The starting design was a 120-residue nanobody that lay across strands and loops of a bacterial YecR-like lipoprotein. All structures and binding outcomes described here were computed, and none was measured in an experiment.

Target sequence: MRFSRTFLGLFSVLLLAACATPTTMSATGGSKADGIVEMSYEYGEFQQPVIDPEQGMASAIQRCKAWDYKKAEPFDGGVATCIIPGGLGGCARMRQTISYQCIN

Starting nanobody, numbered sequentially along its chain: QVQLQESGGGLVQPGGSLRLSCAASGLFSDSYRASWYRQAPGKERELVATTNGDGTSSQYADSVKGRFTISRDNAKNTVSLQMNSLKPEDTAVYYCNLREADSFDAPDYWGQGTQVTVSS

In silico complex, binder last:
Amino acid sequence: MRFSRTFLGLFSVLLLAACATPTTMSATGGSKADGIVEMSYEYGEFQQPVIDPEQGMASAIQRCKAWDYKKAEPFDGGVATCIIPGGLGGCARMRQTISYQCIN
Amino acid sequence: QVQLQESGGGLVQPGGSLRLSCAASGLFSDSYRASWYRQAPGKERELVATTNGDGTSSQYADSVKGRFTISRDNAKNTVSLQMNSLKPEDTAVYYCNLREADSFDAPDYWGQGTQVTVSS
């Protein structure tokens, strides 16, 4: 009596590793009146975004200064939004938005 | 036009809990980030919590992490802030805010605020 089963095909999809991807933050929104700058970056389902926090901070400060503020401070963590839905209830493209408070 | 009205503030003892509610009139869609701000006497208004358009991702000020929870119910046009383990330094007027996501200088919508006082 011999039983032979091969389960290799089901795990091939699970071997797709996320790739570290250098990612630039850009200003995507905000409010001059409330002194808020929203800096965002996007990444795909199989990407691990690598951001430079100094690039994000520098860009936020530049916009704060254009509004006659002096500094910017980030709020921790940011909020994530799925902008393109993926299969199986996942997300094909994610946008992470970090808010910065402009201060004097 | 969206109009916002906060409720649920009051006087509580340290360590107590409150749940703030923000009722929106007009269209309240997943295109808006919802936030709670607070302002204590003599201080700048500060962001307390923000959530994305469908409530699946949220961020908090360090001073409230683990104690406060923002939530939203788009079907009922409401945003809520559950505040646990309240401290005297949480005393402030709390404001609800809606801001259209991914837009520059789009109009913000603000409520008139609800007072929270934490005192023994």

The binder's CDR3 ran alongside target residues Ala27 to Lys32, joined by backbone hydrogen bonds, while CDR2 met target Gly78 to Ala80. Arg33 of CDR1 formed a salt bridge with target Glu38, and the framework rested against target Asp34, Phe75 and Asp76.

The first variant was S103G/D108K, in CDR3. Ser103 shared backbone hydrogen bonds with target Thr28 and Gly30, and Asp108 lay near the like charge of target Asp34. Following these replacements, the nanobody was predicted to bind much more strongly, and it became the working design. Gly103 kept the backbone bonds, while Lys108 formed a salt bridge with Asp34 and a hydrogen bond to target Ser31. Binder Tyr37, Leu47 and Ser58 also gained contacts. Turning repulsion into attraction probably helped, although the two replacements were not tested separately.

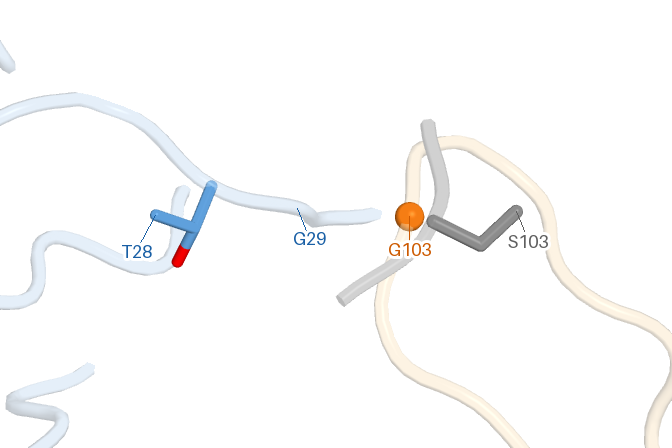
S103G beside target Thr28 and Gly29, with the old side chain in gray, the new residue in orange and target residues in blue. Dashes in these pictures mark polar contacts in a single prediction; some don't hold up in repeat predictions, and the text doesn't count them.

S57E/F104W altered two loops. In CDR2, Ser57 touched target Val79 and hydrogen-bonded to the Ala80 backbone; in CDR3, Phe104 lay against target Ala27 to Gly30, Arg63 and Trp67. For this variant, predicted affinity fell steeply relative to the working design. No reliable bound arrangement emerged. The larger indole may have crowded its site, or glutamate may have suited the nonpolar Val79 poorly.

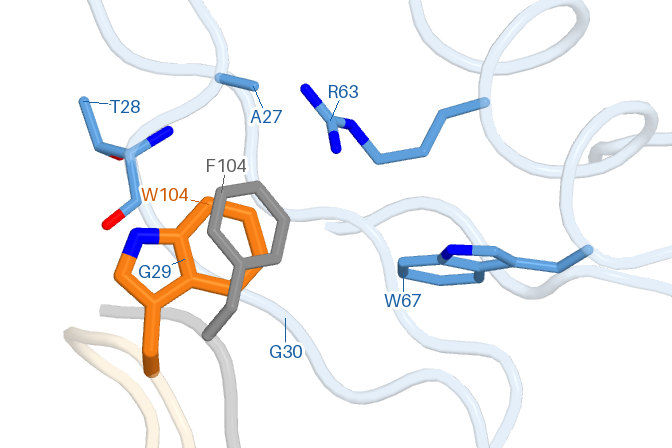
F104W with target Ala27 to Gly30, Arg63 and Trp67.

S58A/D102G replaced CDR2 Ser58, whose backbone bonded to that of target Gly78, and CDR3 Asp102, which paired with target Arg95 while lying near the acidic Glu38. The calculations indicated that this strongly disfavored complex formation, and the binder's position became uncertain. Alanine can make the same backbone bond as serine, so a loosening of CDR3 by glycine was a plausible but unproven cause.

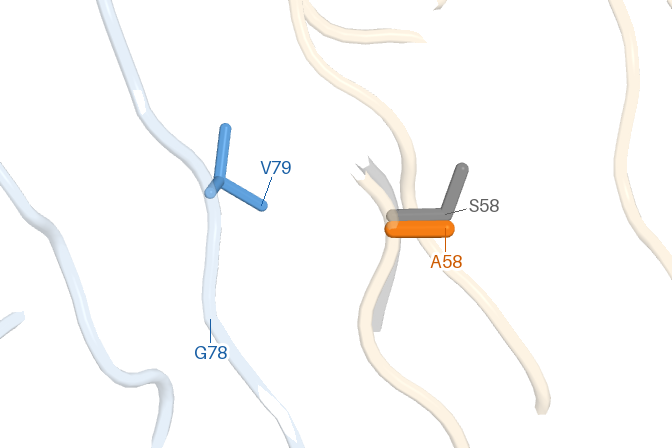
S58A beside target Gly78 and Val79.

S57L/K108Y changed the serine next to target Val79 and Ala80, along with the lysine that engaged target Ser31 and Asp34. According to the prediction, the pair made the binder far worse at holding the target. The model gave no dependable contacts. Tyrosine could not supply lysine's positive charge, and leucine may have been too bulky at position 57.

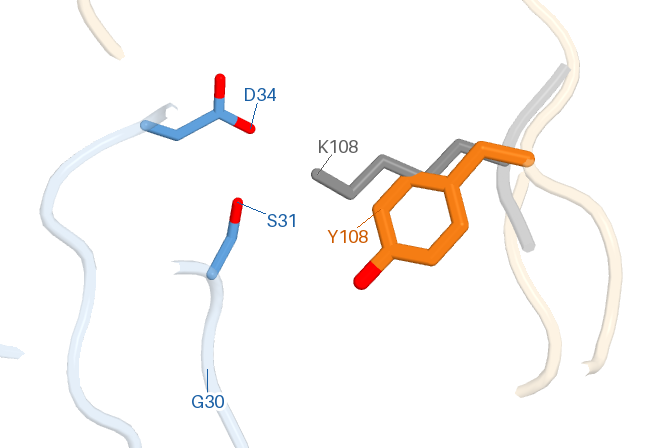
K108Y overlaid on the working design's pose, with target Gly30, Ser31 and Asp34.

Q59K was a single replacement in CDR2, where Gln59 rested on target Phe75, Gly77 and Gly78 and hydrogen-bonded to the side chain and backbone of Ser99. After this change, computed binding was much weaker, with no well-defined complex. A glutamine amide both donates and accepts hydrogen bonds, whereas lysine's ammonium group only donates and is costly to bury. The site probably depended on the neutral amide.

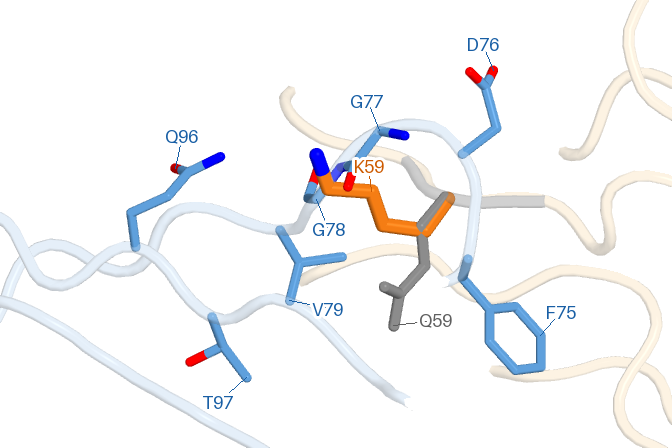
Q59K overlaid on the working design's pose, with target Phe75 to Val79, Gln96 and Thr97.

In D105L/K108R, the replaced CDR3 aspartate had hydrogen-bonded to target Ser31 and the backbones of Gly30 and Lys32, while the lysine had reached Ser31 and Asp34. Predicted affinity for the target dropped sharply, and the binder could not be placed with confidence. Since arginine preserved the positive charge, the loss of a polar side chain at 105 was the simpler explanation, though arginine's shape could also have mattered.

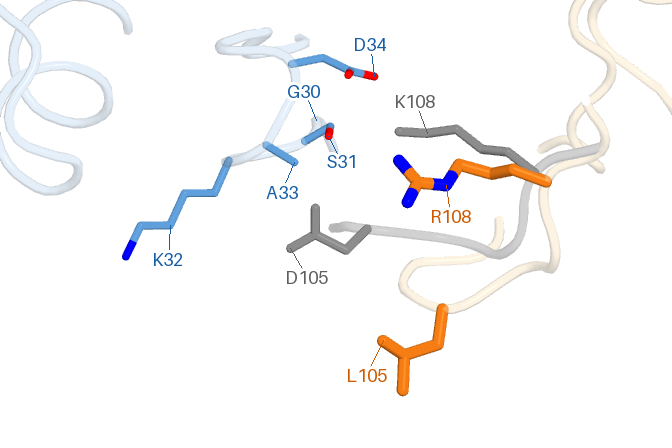
D105L/K108R overlaid on the working design's pose, with target Gly30 to Asp34.

S57L/G103V put aliphatic side chains in place of the serine beside target Val79 and the glycine bonded to the target backbone at Thr28 and Gly30. In the calculations, these replacements heavily disfavored the complex and left its geometry unresolved. A branched valine may have obstructed the close approach of the backbones, but its effect could not be separated from that of leucine.

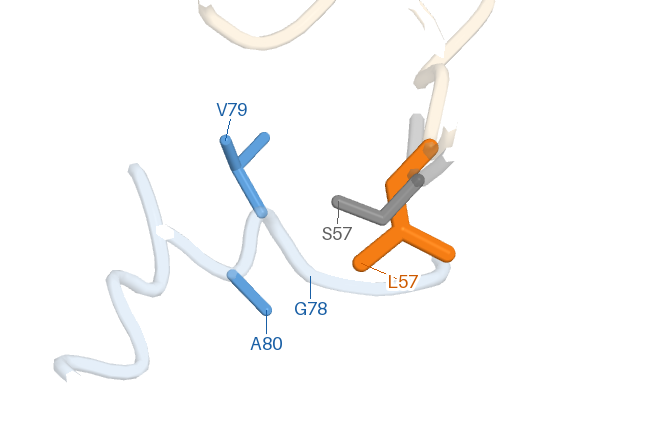
S57L beside target Gly78, Val79 and Ala80.

S57L/F104W again changed the serine at target Val79 and Ala80, now with the phenylalanine lying between the target's Ala27 to Gly30 strand and its helical Arg63 and Trp67. The prediction made this binder much poorer at holding the target, without a trustworthy bound structure. Both replacements added bulk, so either site may have been overfilled.

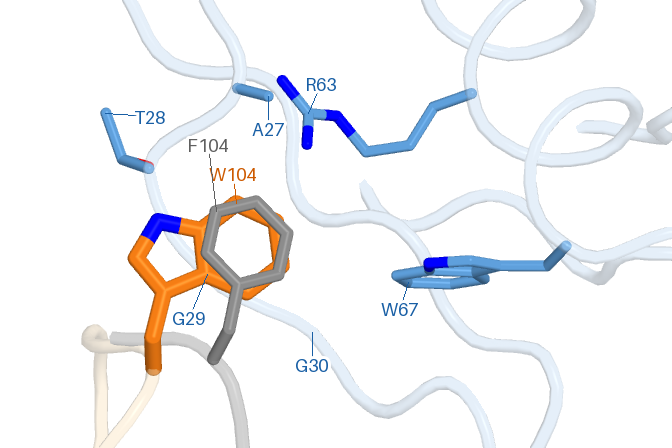
F104W among target Ala27 to Gly30, Arg63 and Trp67.

D102G/D105G removed two CDR3 carboxylates, one paired with target Arg95 and the other bonded to target Ser31 and the Lys32 backbone. With both replacements, the nanobody was expected to bind far more weakly, and no clear docking arrangement was found. Besides removing polar contacts, glycines on either side of Gly103 and Phe104 may have made the loop too flexible.

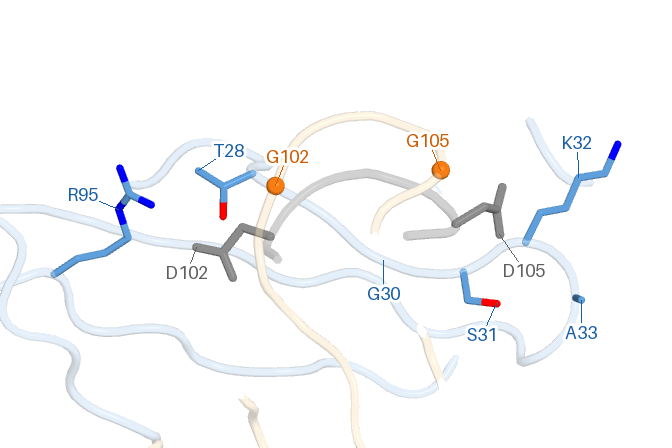
D102G/D105G overlaid on the working design's pose, with target Thr28, Gly30 to Ala33 and Arg95.

R99T shortened a CDR3 arginine that, in the working design, formed a salt bridge with target Glu38. For this variant, predicted affinity rose, and it became the working design, retaining S103G/D108K. Thr99 made no persistent target contact. The hydrogen bonds from binder Tyr37 to target Asp34 and from binder Lys108 to target Ser31 disappeared, and binder Asp62 approached the like charge of target Glu73. These contact changes did not explain the gain.

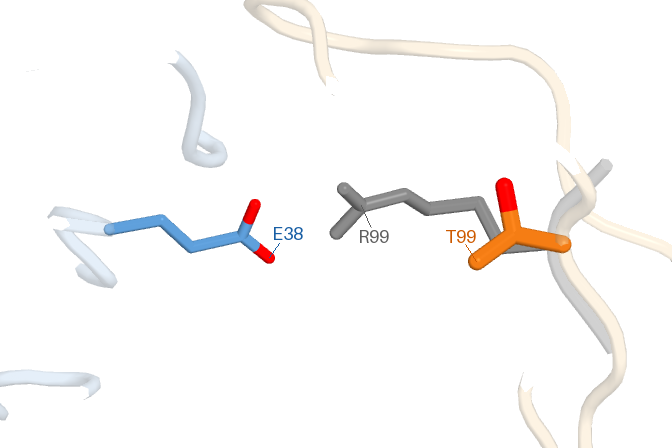
R99T with target Glu38.

T51L enlarged a CDR2 threonine that only grazed target Val79. The calculations indicated that it disfavored complex formation. Leu51 still made only glancing contact, and although binder Gln59 settled against target Ser99, binder Gly103 lost its backbone bond to target Gly30. The penalty may therefore have come indirectly, from a shift in how the binder sat.

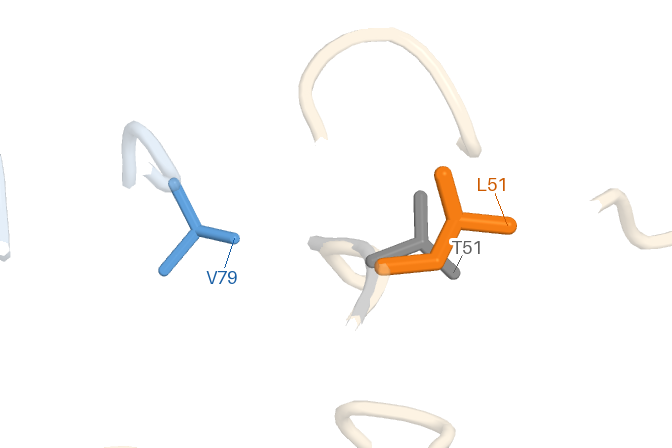
T51L beside target Val79.

N52R replaced the CDR2 asparagine that hydrogen-bonded to the backbone of target Ala80. According to the prediction, the binder's hold became far weaker, and its placement was unreliable. A long, charged arginine probably could not reproduce a bond made at the short reach of asparagine.

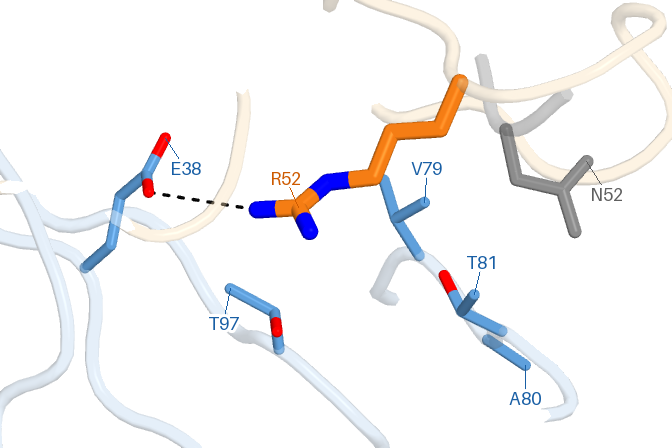
N52R with target Glu38, Val79 to Thr81 and Thr97.

N52Q/F104Y lengthened that same Ala80-bonding amide and added a hydroxyl to the ring lying against target Ala27 to Gly30, Arg63 and Trp67. Following this pair, modelled binding was much weaker, and no convincing complex formed. Both changes were chemically conservative, which suggested that at least one site had little tolerance for extra length.

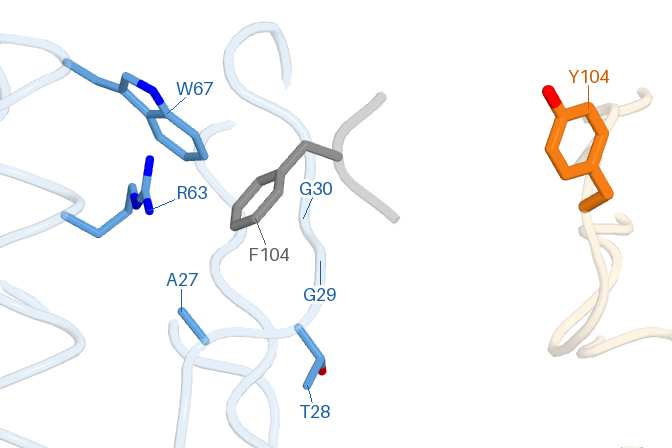
F104Y overlaid on the working design's pose, with target Ala27 to Gly30, Arg63 and Trp67.

S58H/D102N changed the serine whose backbone bonded to target Gly78 and the aspartate near target Arg95 and Glu38. Predicted affinity stayed about level, and the working design was kept. His58 preserved the backbone bond, Asn102 only brushed the target, and binder Asn52 gained contact with target Val79. Losing the attraction to Arg95 may have been offset by relieving the repulsion from Glu38, or by the change in CDR2.

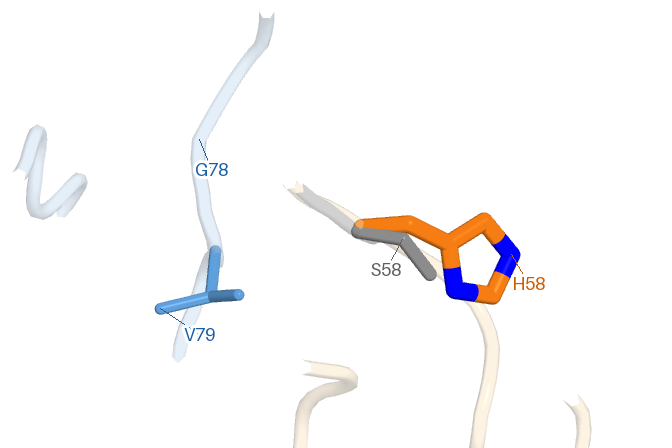
S58H beside target Gly78 and Val79.

S57T/D105E added one carbon to each of two side chains. At this stage, Ser57 bonded only to the backbone of target Ala80, and Asp105 only to that of target Gly30. The calculations indicated that the pair favored complex formation, and it was carried into the working design. Both bonds survived, and binder Thr57 and Asn52 now lay against target Val79. Glu105 rested on target Ser31, hydrogen-bonding to it and to the Lys32 backbone. Each replacement plausibly added reach while keeping its polar group, though neither was tested alone.

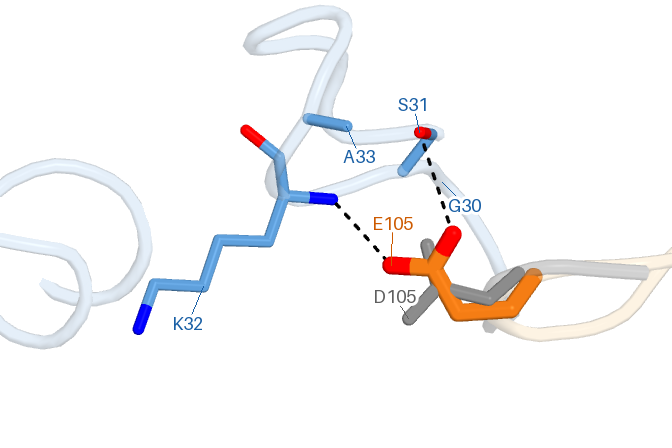
D105E with target Gly30 to Ala33.

F104I exchanged the aromatic ring that spanned target Ala27 to Gly30, Arg63 and Trp67 for a branched aliphatic group. According to the prediction, this made the binder far worse at holding the target. Ile104 touched only target Thr28. Binder Asp102 also lost its salt bridge to target Arg95, Gly103 its bond to Gly30, and Asn52 its contact with Val79. The flat ring thus appeared to seat the surrounding loop as well as fill its own site.

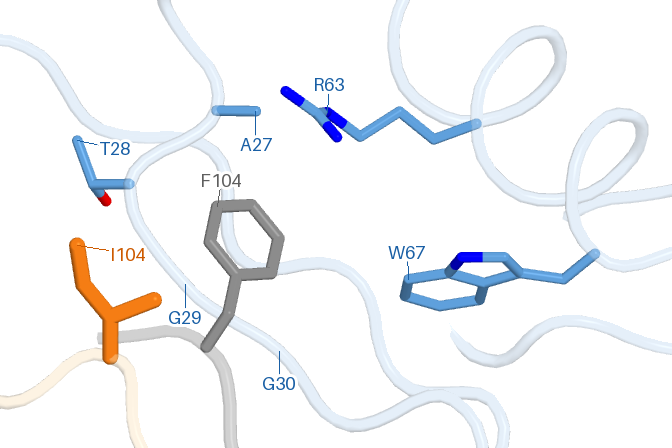
F104I with target Ala27 to Gly30, Arg63 and Trp67.

The best design overall carried S57T/R99T/S103G/D105E/D108K. It had a confidently modelled interface and was predicted to bind far better than the starting nanobody.

Final sequence: QVQLQESGGGLVQPGGSLRLSCAASGLFSDSYRASWYRQAPGKERELVATTNGDGTTSQYADSVKGRFTISRDNAKNTVSLQMNSLKPEDTAVYYCNLTEADGFEAPKYWGQGTQVTVSS

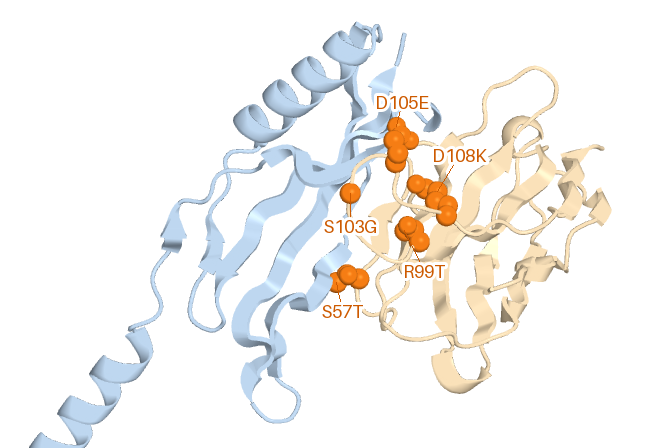
The whole final complex, with the target in pale blue, the binder in pale orange and the side chains that differ from the start as orange spheres.

The predictions favored a CDR3 held closely against the target's Ala27 to Gly30 strand, with glycine at binder position 103, phenylalanine at 104 and a carboxylate at 105 reaching target Ser31 and Lys32. They also favored positive charge near target Asp34, supplied by Lys108 when it was introduced, although binder Arg45 made that salt bridge in the final model. Binder Arg33 paired with target Glu38, and position 99 did better with threonine than with another arginine. CDR2 suited neutral polar residues: Asn52 and Thr57 at target Val79 and Ala80, and Gln59 at target Phe75 and Ser99.

The replacements most clearly disfavored, because each was tested alone, were isoleucine at 104, lysine at 59, arginine at 52 and, less severely, leucine at 51. Paired replacements argued more tentatively against larger rings at 104, leucine or glutamate at 57, valine at 103, glycine at 102 or 105, and leucine at 105. Overall, the models favored side chains that matched local charge and added contact without disturbing the backbone hydrogen bonds of either loop.